# A Minibinder on the Repressor KstR, Mutant by Mutant

The target is KstR, an HTH-type transcriptional repressor from Rhodobacterales.

Target sequence: MMKAAMSLFGSRGYESVKLEEIAHEAGVSPGTLYSYFKTKNDLLLAVLIQDFELGFKNGRLILEGPLSDGITAINQLLLAHFSRRQHGLTEDMWRFAIAAFISHPDTHFAIEYEKCLTQMHNQFLILIQKLKVEGHLPNYVYADNLASVITNSAIMSFLKFIRKPNVSSEKFEAKLLSQNSQLIKLAQQASV

Starting binder, the first template: SAEVDRLLDEAESLLDRASKLDGRSAEYFRSQIKKDDKAGDAESLSRLIAIMKQFIETQEARAS

Here is the predicted structure of the unmutated complex.
């Protein structure tokens, strides 16, 4: 079912695809599909969570592995969450997901999306704390604040990327890594 | 050793607290406790405890 949904969303755009068409493509009855997903937003949430889960899995491998310098380690974690090569959602689907998250903050969709964002932030928090303990970042760095700056900047850059259909993912990724590298260099140079 | 056993006890207590705050982070911490236990690595356990304490403090400050 989700594979069929991703195929149709990718070829026709999220808004134009109906649940009944996804059921047909998946080879199941509409009633079968409705037993799992009552609305198109429920299906979008499932795909969104699956996309976040890939980022969490790759991020955990980075946390479990040996850490290089602070810039490289944080850049690897940024790519684990924001690289479009391994993630399945289209820019169109992301626009609808973010719009639903912002417009309807008390919905199940918004609550589950927020949990995913918190889990991503916590991976950056743990990474930064680990980098400090291992001597790759100065002890004066406030890990929660730095994690917030990194993730908020990355989320805003991603928002700008998905709004403009002609920006390549490679340019987005290069800019993201360049901004983070500059930030970490400044954090490492601060006098205290 | 007695030092590793003491550190494991402290880490398990912190793990219980972390699991109430964020399940995915707790899963990561649990795996690292197991790794450091298997290696008998007191230094790695001490670093992990420091990380877990800072994580818990951050999460509890947000909740207040």
């Amino acid at each position: 079912m989700m594979k069929a949904a991703m195929s149709l969303f990718g070829s026709r755009g999220y808004e134009s695809v109906k649940l009944e068409e996804i059921a047909h493509e998946a080879g199941v009855s509409p009633g079968t599909l409705y037993s799992y997903f009552k609305t198109k937003n429920d299906l979008l949430l499932a795909v969104l969570i699956q996309d976040f889960e890939l980022g969490f899995k790759n991020g955990r491998l980075i946390l479990e592995g040996p850490l290089s310098d602070g810039i490289t380690a944080i850049n690897q974690l940024l790519l684990a969450h924001f690289s479009r090569r391994q993630h399945g959602l289209t820019e169109d689907m992301w626009r609808f997901a973010i719009a639903a998250f912002i417009s309807h903050p008390d919905t199940h969709f918004a609550i589950e999306y927020e949990k995913c964002l918190t889990q991503m932030h916590n991976q950056f928090l743990i990474l930064i704390q680990k980098l400090k303990v291992e001597g790759h970042l100065p002890n004066y760095v406030y890990a929660d604040n730095l994690a917030s700056v990194i993730t908020n900047s990355a989320i805003m850059s991603f928002l700008k990327f998905i709004r403009k259909p002609n920006v390549s993912s490679e340019k987005f990724e290069a800019k993201l890594l360049s901004q983070n590298s500059q930030l970490i260099k400044l954090a490492q140079q601060a006098s205290v | 050793s007695a030092e590793v056993d003491r550190l494991l006890d402290e880490a398990e207590s912190l793990l219980d607290r972390a699991s109430k705050l964020d399940g995915r982070s707790a899963e990561y911490f649990r795996s690292q406790i197991k790794k450091d236990d298997k290696a008998g690595d007191a230094e790695s356990l001490s670093r992990l405890i420091a990380i877990m304490k800072q994580f818990i403090e951050t999460q509890e400050a947000r909740a207040s």

Every structure and every binding outcome below is computed by a model that judges the interface; none is measured.

## Charged positions and the F55 contact

The first mutant carries E27G and F55->E on helices 2 and 3, with R62->T further along helix 3. It is a far poorer predicted binder, so the template stays. In the template, E27 forms a salt bridge with target R60, F55 packs on target N122, L125 and I126, and R62 bridges D144 and hydrogen-bonds to H121. G27 and T62 hold no steady contact. E55 bridges target K132 instead, and the binder settles in a different pose. A likely reason is that a charged side chain suits K132 but not the largely greasy patch that F55 covers.

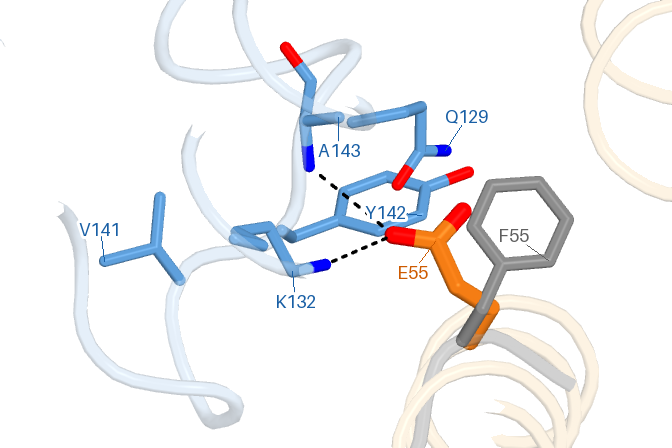
F55->E, with the old side chain in gray, the new one in orange and target residues Q129, K132, V141, Y142 and A143 in blue. The close-ups each come from a single predicted structure, whose polar contacts are dashed; some don't hold up in repeat predictions, and the text doesn't count them.

The next mutant pairs R24->K on helix 2 with A50->G on helix 3. Predicted affinity is far lower, and the template is kept. R24 forms a salt bridge with target E53, hydrogen-bonds to Q119 and packs on F56 and Q119, while A50 only grazes V133. The model finds no reliable pose for the mutant, so its contacts cannot explain the drop. Lysine keeps the positive charge, but glycine makes a helix more flexible, which may contribute.

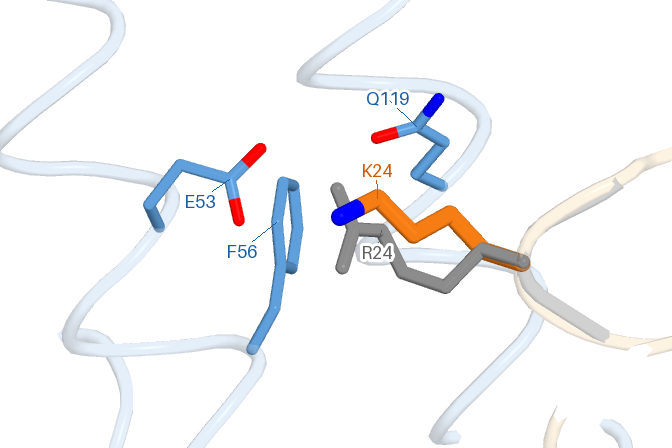
R24->K beside target residues E53, F56 and Q119.

## Y28, the loop and the outer side of helix 2

This mutant combines D22->N in the loop before helix 2, Y28->D on helix 2 and I51->H on helix 3. It ranks far lower, leaving the template as it was. D22 sits at the edge of target Q119 and N122. Y28 packs on L63, E64 and I126 and hydrogen-bonds to the backbone of L63; I51 packs on Q129, K130 and V133. No trustworthy pose emerges. One plausible problem is that D28 swaps an aromatic ring for a negative charge close to target E64.

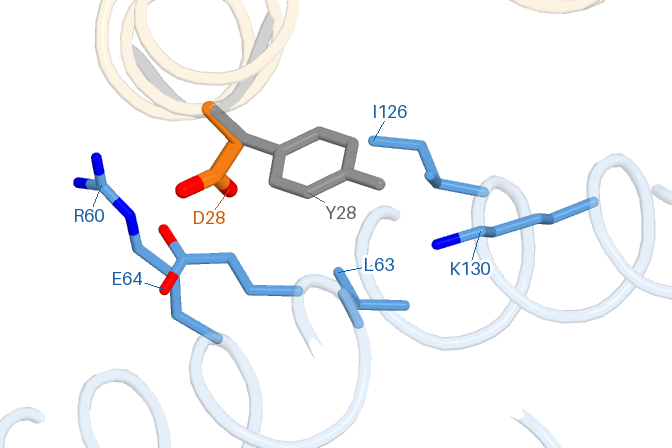
Y28->D beside target residues R60, L63, E64, I126 and K130.

Two helix 2 positions change next: E27->Y and Q32->N. Predicted binding is greatly reduced, and the template does not move. E27 bridges target R60, and Q32 lies at the margin of E64. Again the model commits to no pose. Tyrosine has no negative charge to offer R60, which may matter, though the two replacements cannot be separated.

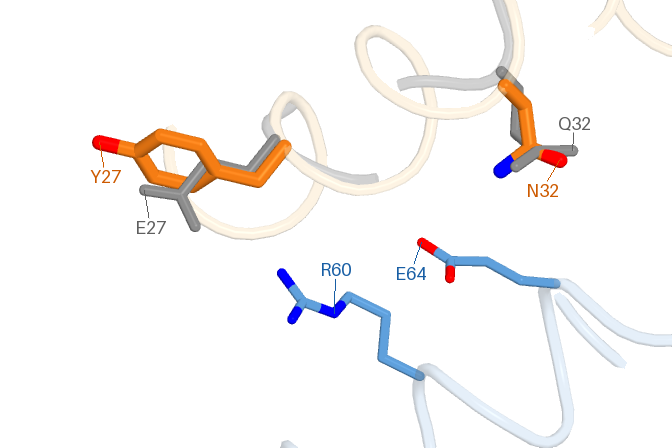
E27->Y and Q32->N beside target residues R60 and E64.

The following mutant joins S31->Y on helix 2 to R62->H on helix 3. It is a poorer predicted binder, and the template remains. S31 has only light contact with target R60 and E64; Y31 packs on E64. H62 keeps a hydrogen bond to D144 but loses the salt bridge and the bond to H121. Elsewhere, Y28 gains a hydrogen bond to K130. The likeliest cost is the weaker charge pairing with D144, since histidine is less reliably charged than arginine.

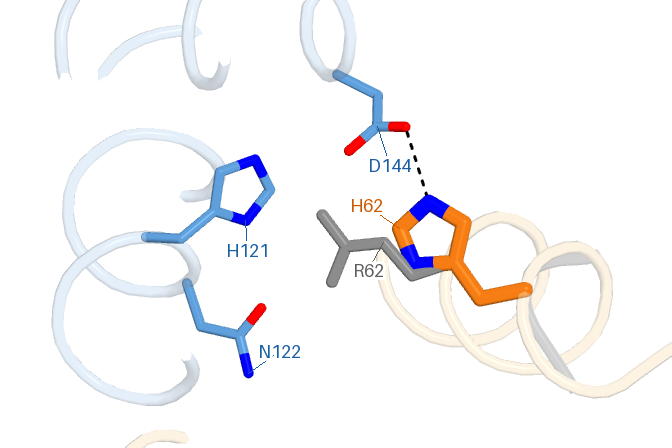
R62->H beside target residues H121, N122 and D144.

## The helix 3 face

Here both replacements, R47->K and Q59->V, lie on helix 3. Predicted affinity is higher, and this mutant becomes the template. K47 packs on target V133 just as R47 does. Q59 hydrogen-bonds to N122, whereas V59 merely skims N122 and L125. The listed contacts therefore do not explain the gain, and neither replacement can claim it alone.

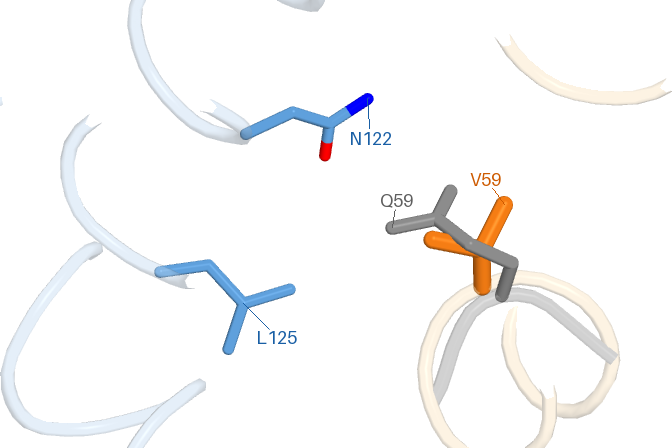
Q59->V beside target residues N122 and L125.

From that template, I51->V, Q54->M and T58->D are made together on helix 3. The result is a better predicted binder, and it becomes the new template. V51 still packs on target Q129, K130 and V133. M54 turns a glancing touch on Q129 into packing, and its backbone hydrogen-bonds to the same residue. D58 still packs on L125 and D144 and adds a hydrogen bond to Q129. Nearby, K47 now bridges E134, and S31 hydrogen-bonds to R60 rather than E64. The fuller engagement of Q129 may help, but the replacements share the credit.

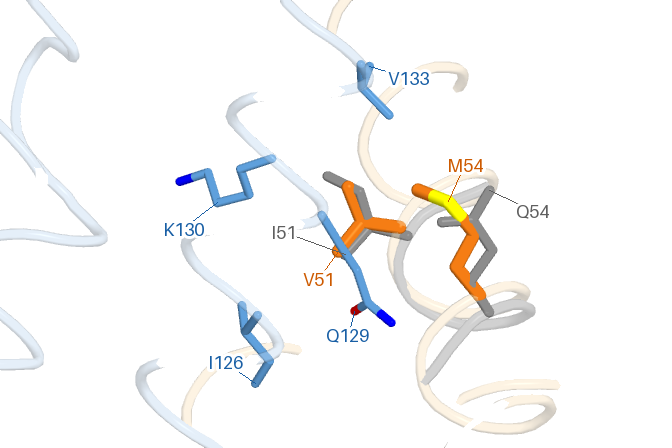
I51->V and Q54->M beside target residues I126, Q129, K130 and V133.

## F29, F55 and the ends of the helices

F29->L on helix 2 is tested with R62->N on helix 3. This mutant ranks lower, so the template holds. F29 packs on target I126; L29 makes no lasting contact. R62, which in this template bridges D144 and hydrogen-bonds to H121 and N122, becomes an N62 that keeps only a hydrogen bond to D144. D22 gains packing on N122, but K47 loses its bridge to E134. Asparagine is uncharged, so the lost pairing with D144 is a reasonable suspect.

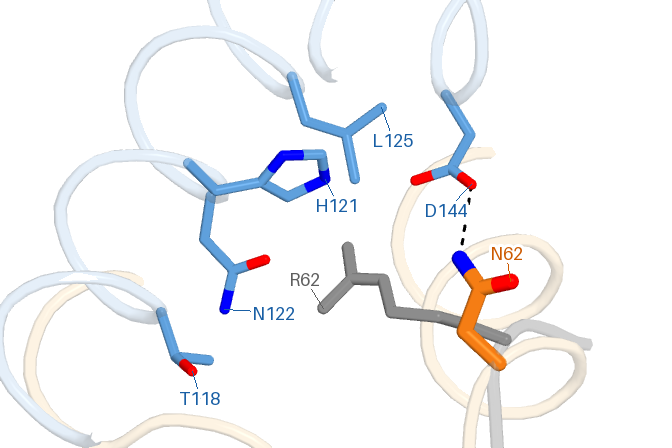
R62->N beside target residues T118, H121, N122, L125 and D144.

Next come D22->S, E27->D and F55->W. Predicted affinity is far lower, and the template stays. D22 hydrogen-bonds to target N122, E27 now only brushes R60, and F55 packs on N122, L125 and I126. None of the three new side chains holds a steady contact. R24 also loses its bond to Q119, and M54 its backbone bond to Q129. Tryptophan is aromatic too, but its greater bulk may not fit where phenylalanine does.

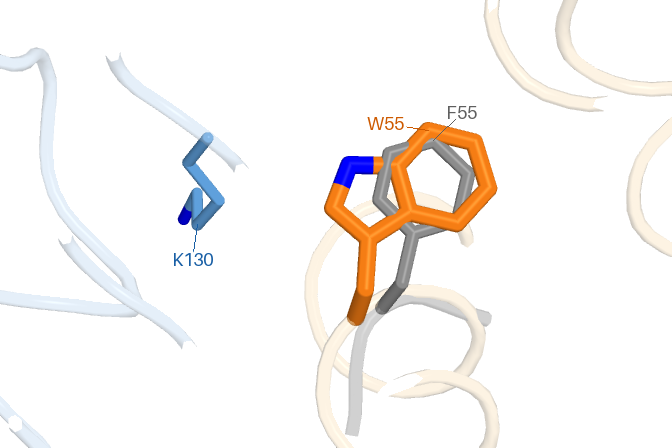
F55->W beside target residue K130.

F55->W returns, this time with K47->L. The mutant is again a far poorer predicted binder, and the template is unchanged. K47 packs on target V133 and E134 and bridges E134. In the mutant the binder shifts to another pose, where L47 packs on N58, L79, A80 and Q86, and W55 on P66 and S68. Leucine cannot pair with E134, and its greasy side chain may favor the other surface.

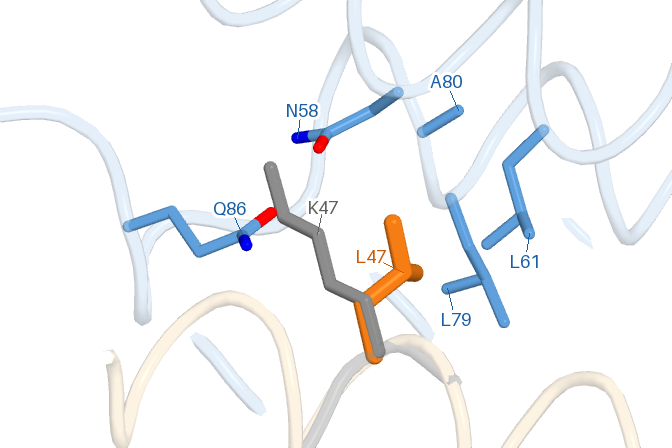
K47->L beside target residues N58, L61, L79, A80 and Q86.

## From the D22 loop to the R24 end

D22->M in the loop is paired with Q32->V on helix 2. Predicted binding is sharply reduced, and the template carries on. D22 hydrogen-bonds to target N122, while Q32 just reaches E64. The model gives no dependable pose. Both replacements trade polar side chains for greasy ones beside polar target residues, a probable mismatch.

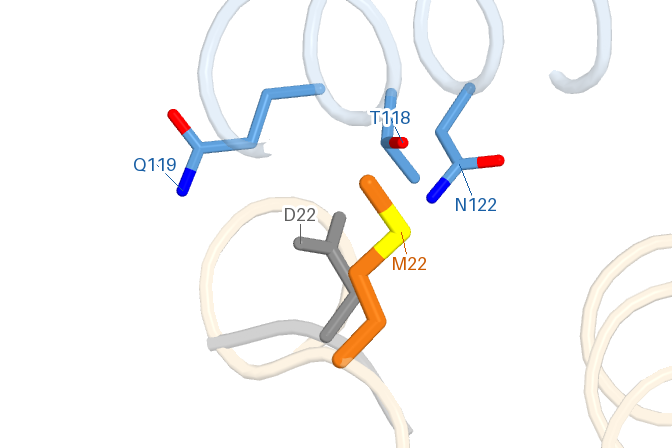
D22->M beside target residues T118, Q119 and N122.

The next mutant holds R24->L and F29->Y on helix 2 and F55->M on helix 3. It ranks far lower, and the template is retained. R24 bridges target E53, packs on F56 and hydrogen-bonds to Q119; F29 packs on I126, and F55 on N122, L125 and I126. With no credible pose, the new contacts are unknown. Leucine cannot replace the charge facing E53, which is one likely weakness.

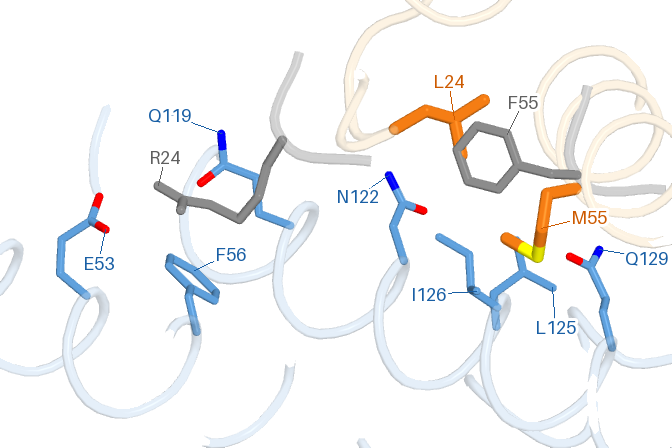
F55->M and R24->L beside target residues E53, F56, Q119, N122, L125, I126 and Q129.

E27->D, K47->R and F55->N follow. Predicted affinity is lower, and the template stands. D27 brushes target R60 much as E27 does. R47 packs on V133 but loses the bridge to E134. N55 gives up N122, L125 and I126 to pack on and hydrogen-bond to Q129. A50 gains packing on V133, and M54 on K132. The polar N55 probably compensates poorly for the lost greasy contact.

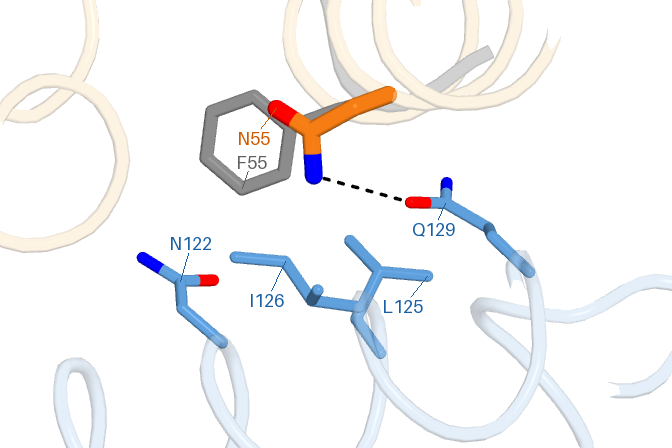
F55->N beside target residues N122, L125, I126 and Q129.

Both phenylalanines change in the next mutant, F29->M and F55->L. It is a far poorer predicted binder, and the template remains in place. M29 has no steady contact with target I126, and L55 packs only on L125. Y28 also loses its hydrogen bond to the backbone of L63 and its packing on E64. Both new side chains are greasy but lack an aromatic ring, so shape may matter here as well as greasiness.

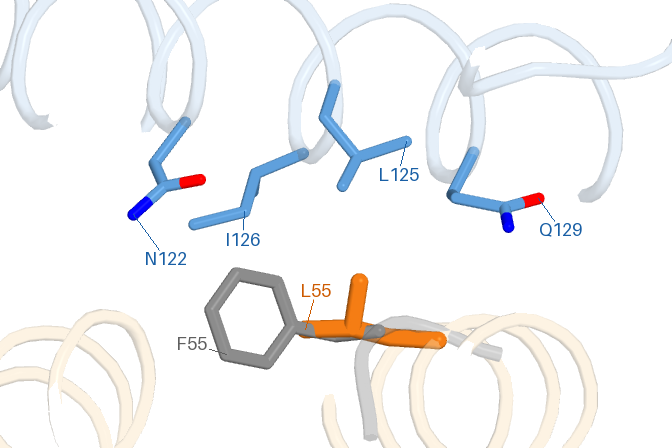
F55->L beside target residues N122, L125, I126 and Q129.

The last mutant brings R24->Q and Y28->V on helix 2 together with V51->I on helix 3. It ranks lower, so the template stays. Q24 hydrogen-bonds to target E53 and R60 and packs on F56 and Q119, but its salt bridge is gone. V28 packs on R60 and L63, without Y28's hydrogen bonds to K130 and the L63 backbone. I51 packs on the same residues as V51. S31 trades its bond to R60 for packing on E64. Valine's lack of a hydroxyl and a ring is a likely part of the loss.

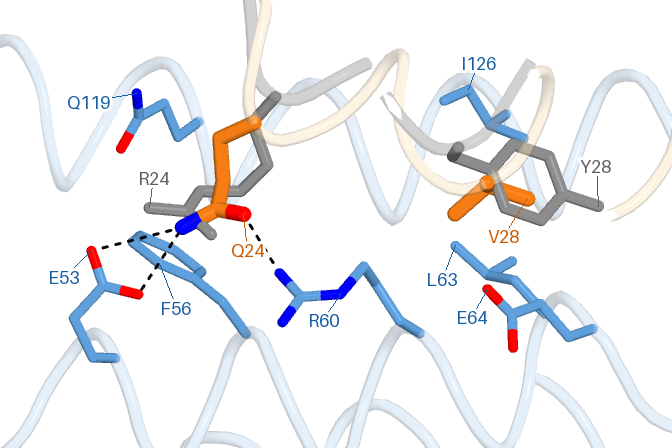
Y28->V and R24->Q beside target residues E53, F56, R60, L63, E64, Q119 and I126.

## The whole interface

The overall best is the current template, which differs from the start by R47->K, I51->V, Q54->M, T58->D and Q59->V. Its predicted affinity is far higher than the starting design's.

Final binder: SAEVDRLLDEAESLLDRASKLDGRSAEYFRSQIKKDDKAGDAESLSKLIAVMKMFIEDVEARAS

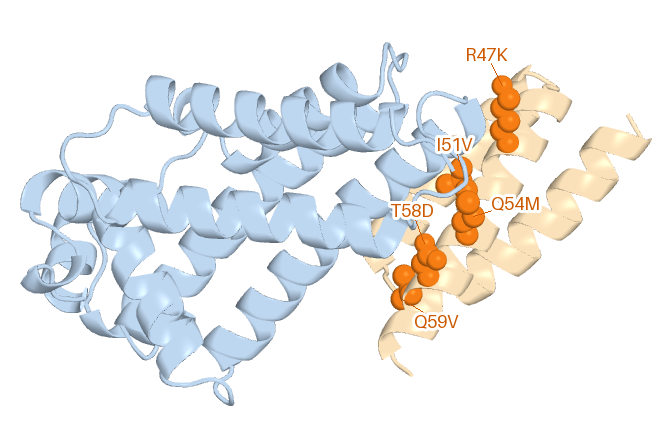
The whole final complex, with the target in pale blue, the binder in pale orange and the side chains that differ from the start as orange spheres.

## What this target wants from a binder

The predictions favor a binder whose helices 2 and 3 set aromatic side chains among well-placed charges. F55 covers target N122, L125 and I126, and every mutant replacing it, with E, W, M, N or L, ranks lower. F29 on I126 follows the same pattern with L, Y and M. Y28 appears to need both ring and hydroxyl, since the mutants with D and V also fall.

At the ends, arginine is favored: R24 facing E53 and Q119, and R62 facing D144 and H121. Mutants with K, L or Q at 24, or T, H or N at 62, all rank lower. D22 beside N122 is best kept, as mutants with N, S or M do worse. All these replacements come in company, so the cost of each alone is uncertain.

Along helix 3, the predictions favor K47 near V133 and E134, a compact greasy V51, and M54 and D58 around Q129. V59 belongs to the favored set, though its contacts do not show why. E27 is less clear: mutants that change it rank lower, yet it barely meets R60 in the final design.

What to avoid, then, is a charge or a bulkier ring at 55, a greasy side chain at 24 or 47, and the loss of positive charge at 62.